# Mutating a minibinder against a KANL3/Tex30 hydrolase-like protein

The target is a KANL3/Tex30 alpha/beta hydrolase-like domain-containing protein from Priestia.

Target sequence: MKQTLPHHSVPYTHIHRGSKKVCIMLSGLGYHYEKPLFYYSTMLMLEEGIDVVHVHYSYNRDFLKQSLQTVAHMMIKDIDPILTHILEAYSYEEIIFLGKSLGTVPILYNFMKQDRFAGATMLLLTPLLNFPELFTSVQESKHQGLLVIGDQDVHYDKQKFQQLHETNFQVDVIKDADHSLDVHPINAHASLTALMNVMNNMKKSLHIVKQH

Starting binder: SSLEERAMSILSKFAKPAEYMTQENYDNALVALGMLGLADAELERNLQKVIARLREARREARARGISEAELERRKDAIIEEFLATMRAYVRRKQ

Here is the predicted structure of the unmutated complex.
């Protein structure tokens, strides 16, 4: 059920099952938690015995016309009180971030660089890597995880993404997929296959032994 | 590669799924083009126009029983016209 912290306007949902692991999920602008990637990622986390947090921020389109720095700082201001509350109120030993599109901004701009998240698994769906600062954050990161993008996504560049194979991310480029990871020309079977492959690779990323 | 090449790559990727354009893909394209300094009403009119033209082509094909092969040719022509218009637009904004 949605909750709101005292003196904070952004609601969140905490699916608490008493796990020592939590996945913090950060949505896209119009890609909400009922959309396929989040729907099945939530199911996968619960299947794997991982608690889930959905942060329910809401931004209009004019929000994205602001600078990357402004967008990132406003999102961090909205998310950080919730993140701090969850981590102070519960004894989680392992943190997973799952970001989609806009939701990757606060992760790549800030959370991924914090010492308290040095061991976190990073699951990045259609990250906004046309922003050089975000690309550099991925390129310089020591985090393990999954990075998924469609080759028809405007944030995809073949030569730049080849450079990411030097990271600890599994980098999956889905042929003919757009920013929603749907395959075109419109094809339900191919899109479901892509979704299944993303979920399989996400599951594998949850079982990787972390390096020191 | 030039700024024009980056802009046209984005616009080509926008156009391919435009018949089924979602708000998420539309906003994503606007952000990416905005990074290149392309953020005006002329741009948005052209983005919305290609979406409308592709959707109309599908409706006409359905109403007239036009084959999928002929529809794809018509859609390709619409996309080619859009990309030519956008290349001229990008060149004017440089």
């Amino acid at each position: 059920m949605k909750q709101t912290l005292p003196h904070h306007s952004v609601p969140y949902t905490h699916i608490h099952r008493g796990s020592k692991k939590v996945c913090i999920m950060l949505s896209g602008l119009g890609y909400h938690y009922e959309k396929p990637l989040f729907y099945y990622s939530t199911m996968l986390m619960l299947e794997e015995g991982i608690d889930v947090v959905h942060v329910h921020y809401s931004y209009n389109r004019d929000f994205l016309k602001q600078s990357l720095q402004t967008v990132a700082h406003m999102m961090i201001k909205d998310i950080d009180p919730i993140l701090t509350h969850i981590l102070e109120a519960y004894s989680y030993e392992e943190i997973i971030f799952l970001g989609k599109s806009l939701g990757t901004v606060p992760i790549l701009y800030n959370f991924m660089k914090q010492d308290r998240f040095a061991g976190a698994t990073m699951l990045l769906l259609t990250p906004l890597l046309n922003f050089p600062e975000l690309f550099t954050s991925v390129q310089e990161s020591k985090h393990q995880g999954l990075l998924v993008i469609g080759d028809q996504d405007v944030h995809y560049d073949k030569q730049k993404f080849q450079q990411l194979h030097e990271t600890n991310f599994q980098v999956d480029v889905i042929k003919d997929a757009d920013h929603s990871l749907d395959v075109h020309p419109i094809n339900a079977h191919a899109s479901l296959t892509a979704l299944m492959n993303v979920m399989n690779n996400m599951k594998k990323s949850l079982h990787i032994v972390k390096q020191h | 590669s030039s700024l024009e090449e980056r802009a046209m790559s984005i616009l080509s990727k926008f156009a391919k799924p435009a018949e089924y354009m979602t708000q998420e893909n539309y906003d994503n394209a606007l952000v990416a083009l905005g990074m290149l300094g392309l953020a005006d009403a002329e741009l948005e009119r052209n983005l919305q126009k290609v979406i409308a033209r592709l959707r109309e082509a599908r409706r006409e094909a359905r109403a007239r029983g036009i084959s999928e092969a002929e529809l794809e040719r018509r859609k390709d022509a619409i996309i080619e016209e859009f990309l030519a218009t956008m290349r001229a637009y990008v060149r004017r904004k440089q």

All structures and binding effects described here are inferred by computation, not observed in experiments.

## P17E and D27N

Binder Pro17, in a loop, rests on target His184, while Asp27 in helix 2 contacts target Leu29 and forms a salt bridge with Arg61. Variant P17E/D27N is predicted to lower affinity sharply. Asn27 keeps the packing but loses the salt bridge, and Glu17 sits near target Asp178. Lost attraction and new repulsion probably both contribute.

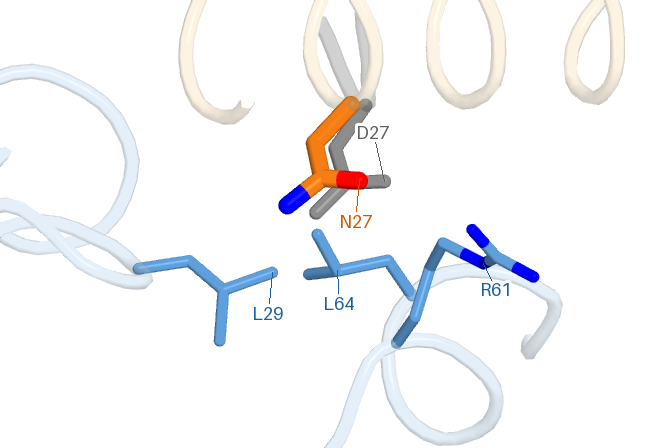
D27N beside target Leu29, Arg61 and Leu64, with the old side chain gray, the new one orange and target residues blue. In every panel, a dashed line is a polar contact in that particular model; the text follows the consensus of the predictions, so the two can differ.

## K13M and Y20M

Binder Lys13 in helix 1 lies against target Gln152 and Val154 and hydrogen-bonds to the Asp153 and Tyr156 backbone. Loop residue Tyr20 touches target Ile186. In summary, the change is computed to be about neutral. The pose shifts, with Met13 on target Val154 and Met20 on Gln152 and His184. New hydrogen bonding from binder Lys16 to target Gln152 may offset the losses. The parent sequence stays.

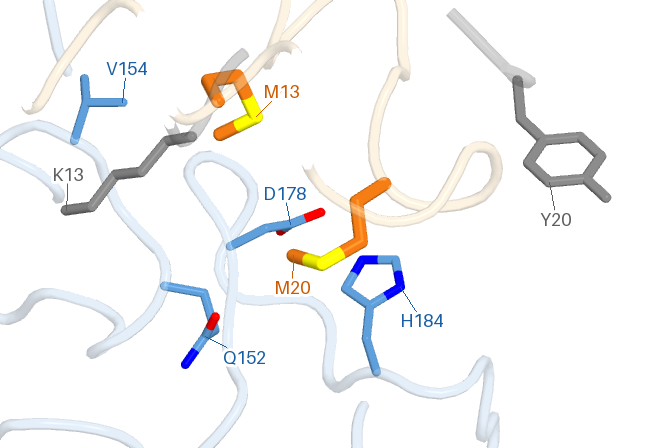
K13M and Y20M near target Gln152, Val154, Asp178 and His184, with the old binder overlaid on the new pose.

## N28E, M35L and A39L

In binder helix 2, Asn28 hydrogen-bonds to target His155 and touches His179, and Met35 meets Asn130 and Phe131. Loop residue Ala39 has no steady partner. The mutant should bind less avidly than the parent sequence. Glu28 bonds to target Ser101 and His179, Leu35 contacts Leu68 and Phe131, and Leu39 reaches Leu64 and Lys65. These gains may not repay the lost His155 bond.

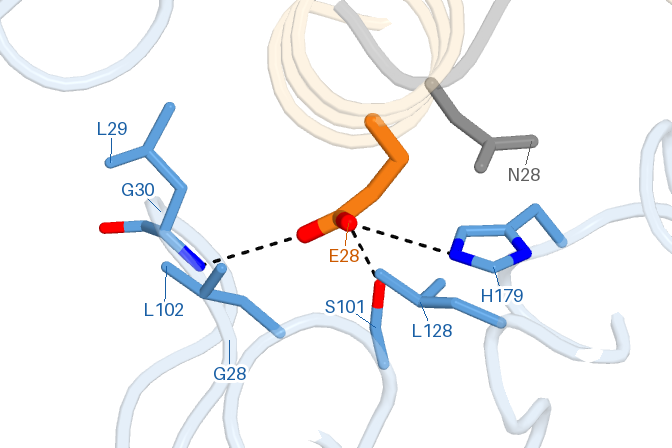
N28E among target residues including Ser101, Leu128 and His179.

## T22V and L30F

Binder loop residue Thr22 grazes target Ser180, and Leu30 in helix 2 grazes Arg61. Following these mutations, the modelled complex shows impaired binding. Val22 remains peripheral, while Phe30 lies against target Arg61 and Lys65. The contacts do not explain the loss.

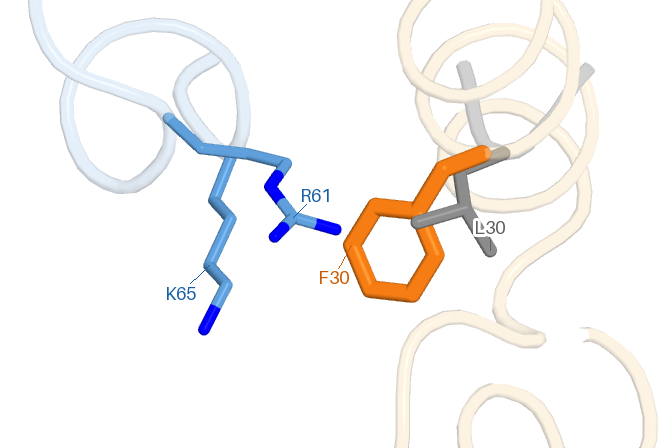
L30F with target Arg61 and Lys65.

## K13Y and V31M

Binder Lys13 engages the target's Gln152 loop, and Val31 in helix 2 contacts target Leu64 and Phe131. This variant is predicted to enhance affinity and becomes the parent sequence. In a shifted pose, Tyr13 lies along target Gln152, Asp153 and Val154, bonding to their backbone, while Met31 touches Leu64. Binder Arg6 also reaches target Pro132. A broad ring may suit this loop, though neither mutation is isolated.

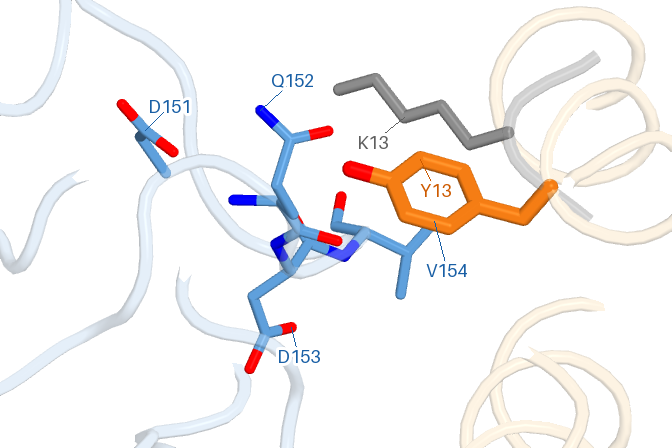
K13Y against target Asp151 through Val154, with the old binder overlaid on the new pose.

## S1R and N28M

Binder Ser1, at the N-terminus, has no steady contact, while Asn28 now hydrogen-bonds to target His155 and His179. The computed verdict is a large setback. Arg1 finds no partner. Met28 contacts target Leu128 and His179, but cannot reproduce the amide's hydrogen bonds, a likely cost beside these histidines.

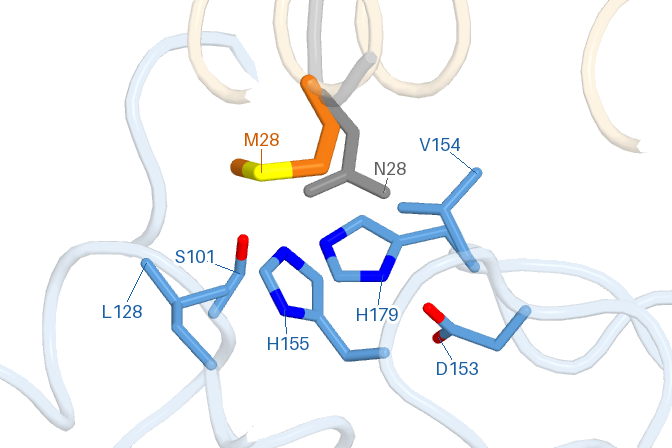
N28M with target residues including Leu128, His155 and His179.

## M31F, A32E and A39N

Binder Met31 touches target Leu64, its neighbor Ala32 skims Phe131 and His155, and Ala39 contacts Lys65. The mutant is expected to bind far less avidly than the parent sequence. No reliable pose emerges, so any explanation is tentative: a rigid ring and a carboxylate may fit poorly against this largely nonpolar patch.

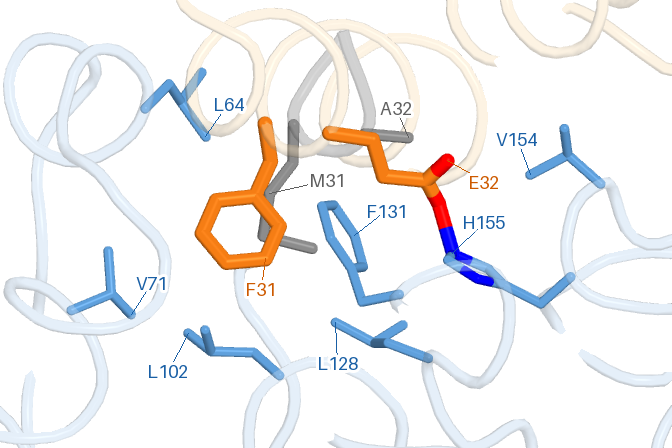
M31F and A32E with target residues including Leu64, Phe131 and His155.

## N28M and L83V

Binder Asn28 bonds to target His155 and His179, whereas Leu83 in helix 4 has no steady target contact. After these mutations, predicted binding is weaker. Met28 merely rests against target His179, and Val83 finds no partner. The recurring loss with different companion mutations points toward the missing amide.

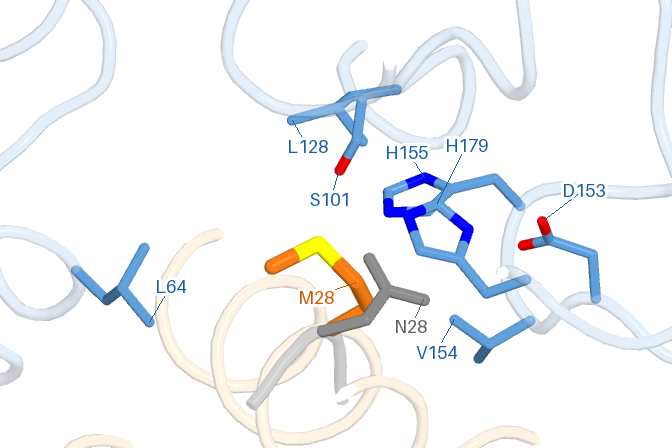
N28M near target Leu64, His155 and His179.

## E19K and M35L

Binder loop residue Glu19 brushes target His184, and Met35 spans Ser67, Leu68, Val71, Leu128 and Phe131. This variant is computed to be affinity-lowering. Lys19 touches target Pro185, and a backbone hydrogen bond forms with His184. Leu35 retains only Leu68, Val71 and Phe131, and binder Glu44 loses its salt bridge to target Lys65. Leucine's shorter reach may contribute.

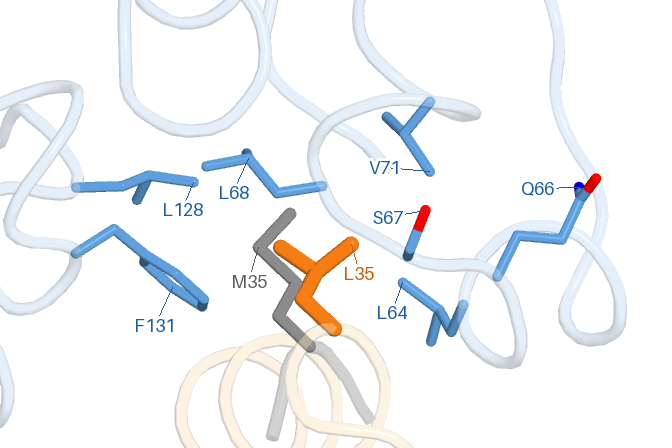
M35L with target residues including Leu68, Val71, Leu128 and Phe131.

## R6I and I10N

In binder helix 1, Arg6 bonds to the target Asn130 backbone and touches Pro132, while Ile10 covers Val154. The prediction amounts to a major setback. Ile6 has no steady partner, Asn10 makes only glancing contact, and binder Asn28 loses its bond to target His155. The helix probably needs its long donor, its hydrophobic contact, or both.

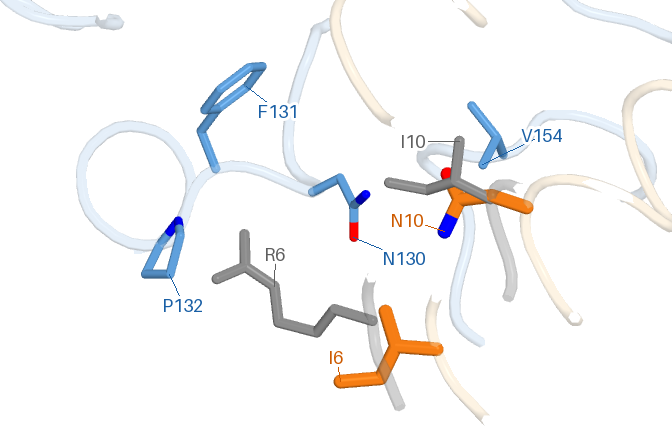
R6I and I10N near target Asn130, Phe131, Pro132 and Val154.

## Y20N and E44L

Binder Tyr20 lies against target Gln152 and His184, and Glu44 in helix 3 pairs with Arg61 and Lys65. The mutant should bind much less avidly than the parent sequence. Neither replacement keeps a steady contact. Asparagine likely lacks the ring's reach, and leucine cannot complement the basic patch.

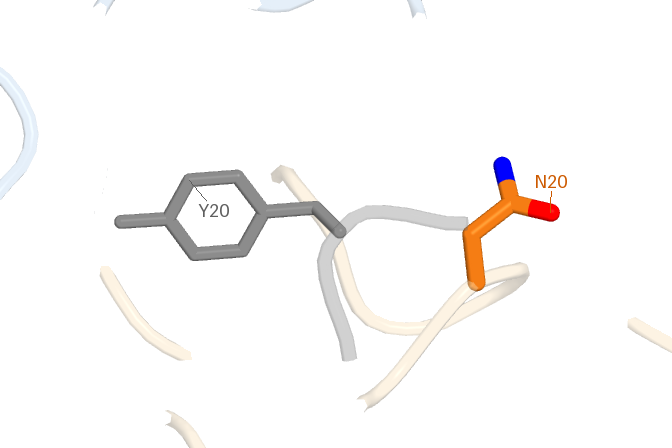
Y20N, with the old binder overlaid on the new pose and no target residue close enough to draw.

## Y13F and Y26W

Binder Tyr13 bonds to the target backbone from Gln152 to Val154, and Tyr26 in helix 2 only brushes target Arg61. Following these mutations, the complex shows improved predicted binding, making this the parent sequence. Phe13 rests on target Val154, Trp26 has no steady contact, and binder Glu19 gains a hydrogen bond to target His184. The hydroxyl at position 13 seems dispensable, although the source of the gain is unclear.

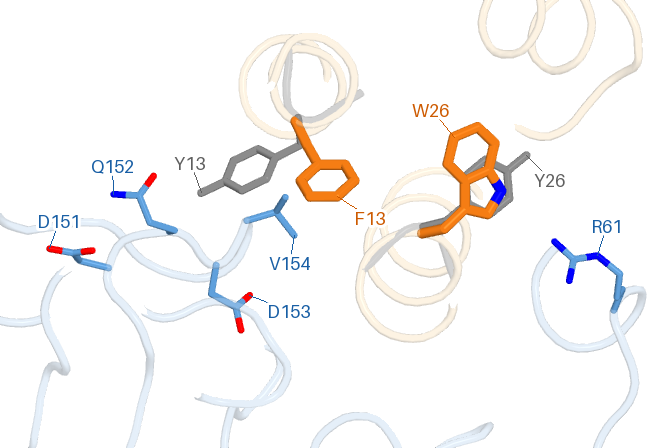
Y13F and Y26W with target Arg61 and Asp151 through Val154.

## N28M and M35Q

Binder Asn28 now bonds to target Asp153, His155 and His179, while Met35 contacts Leu68, Val71 and Phe131. This variant is predicted to lower affinity greatly. Met28 meets target Leu64, Leu128 and His179, and Gln35 touches Phe131 and bonds to the Gln66 backbone. The pose shifts, and binder Glu19 leaves target His184 and Pro185. Losing the Asn28 network is again a plausible cause.

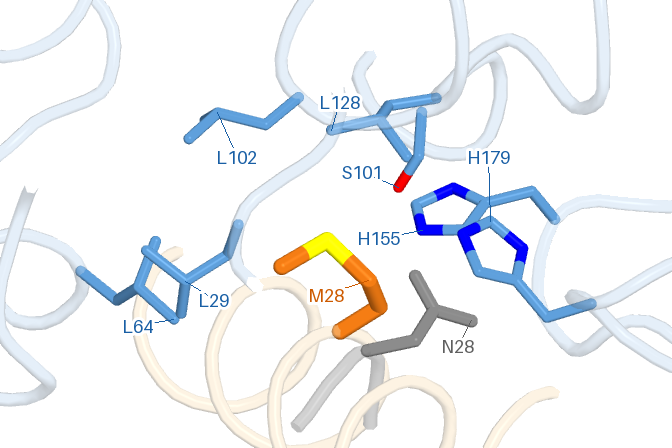
N28M with target residues including Leu64, Leu128, His155 and His179.

## S1R and P17Q

Neither binder Ser1 nor Pro17 steadily touches the target in this parent sequence. Overall, the modelled result is a severe setback. Arg1 remains unpartnered. Gln17 bonds to the target Gln152 backbone, but binder Lys16 and Glu19 lose their bonds to target Gln152 and His184. Proline may organize this loop, consistent with the P17E variant, though S1R could also contribute.

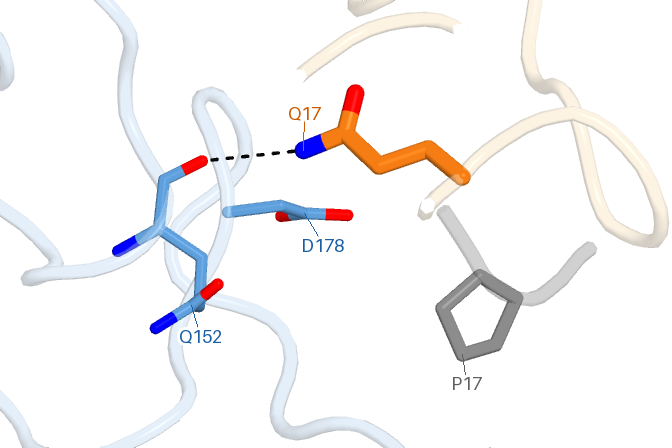
P17Q near target Gln152 and Asp178, with the old binder overlaid on the new pose.

## K16Q and Q23E

Binder loop residue Lys16 hydrogen-bonds to target Gln152, and Gln23 in helix 2 skims Arg61. The mutant should bind less avidly than the parent sequence. Gln16 only grazes Gln152, Glu23 finds no partner, and binder Ile10 loses target Val154. Glutamine may be too short to replace the lysine.

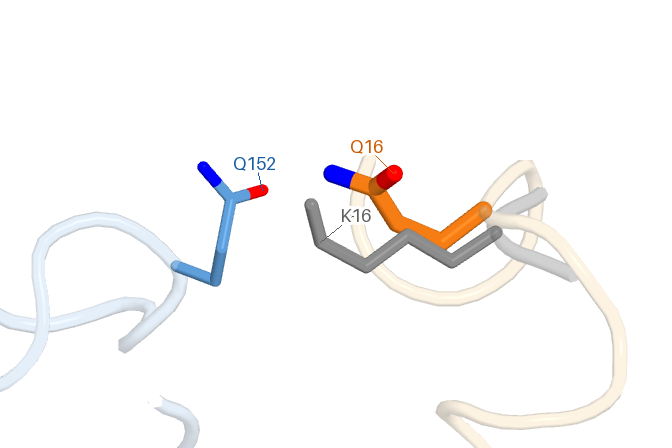
K16Q beside target Gln152.

## W26Y, M35Q and I66L

Binder Trp26 and loop residue Ile66 lack steady target contacts, while Met35 touches target Leu68, Val71 and Phe131. With these mutations, computed binding improves, and all are carried forward. Tyr26 brushes target Arg61, and Leu66 has no steady partner. Gln35 bonds to the target Gln66 and Leu68 backbone while contacting Leu68 and Phe131, and binder Met31 extends to target Val71 and Phe131. Glutamine plausibly suits this border between nonpolar surface and exposed backbone when Asn28 is retained, but its contribution is not isolated.

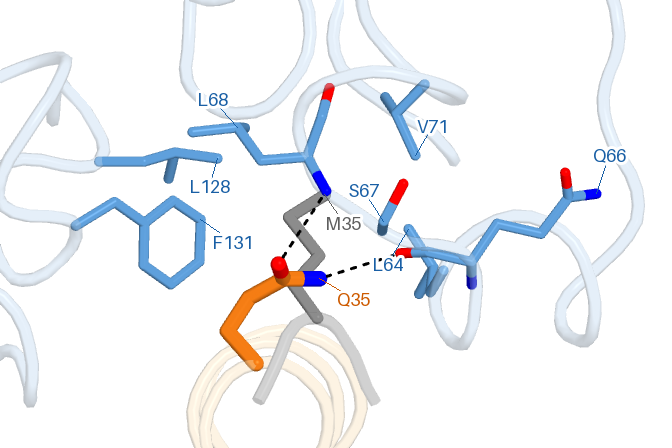
M35Q with target residues including Gln66, Leu68 and Phe131.

## What the target wants

The best design carries K13F, V31M, M35Q and I66L. It is predicted to bind far better than the starting binder, with a confidently modelled interface.

Final binder: SSLEERAMSILSFFAKPAEYMTQENYDNALMALGQLGLADAELERNLQKVIARLREARREARARGLSEAELERRKDAIIEEFLATMRAYVRRKQ

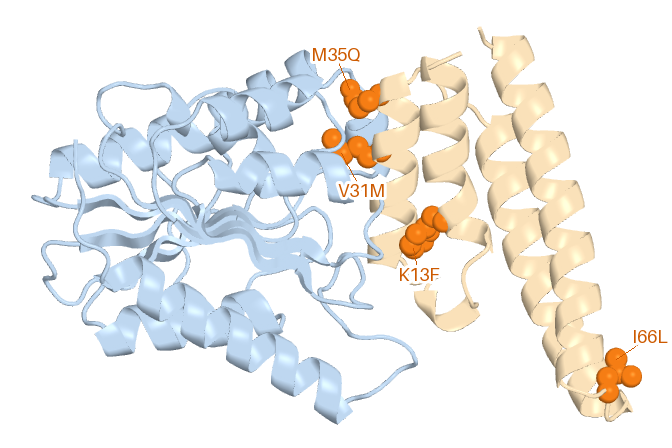
The final complex, with the target pale blue, the binder pale orange and side chains that differ from the start as orange spheres.

The predictions favor a small amide at binder position 28, bonding to target Asp153, His155 and His179. Beside it, they favor flexible, nonpolar Met31 on target Leu64, Val71, Leu128 and Phe131, with Gln35 reaching the nearby backbone. Binder Ile10 and an aromatic residue at 13 cover target Val154, while Tyr20 lies against Gln152, Asp178 and His184.

Around these, the models favor acids at binder positions 27 and 44 facing target Arg61 and Lys65, and long donors at 6 and 16 for target Asn130 and Gln152. Binder Glu19 bonds to target His184. Glu24 and Asn25, never mutated, engage target Lys100 and Asp178, respectively.

The predictions argue against replacing binder Asn28 or Pro17, neutralizing those acids, or putting leucine at 35, and more tentatively against combining bulk at 31 with charge at 32. Since every variant combines mutations, these individual preferences remain inferences.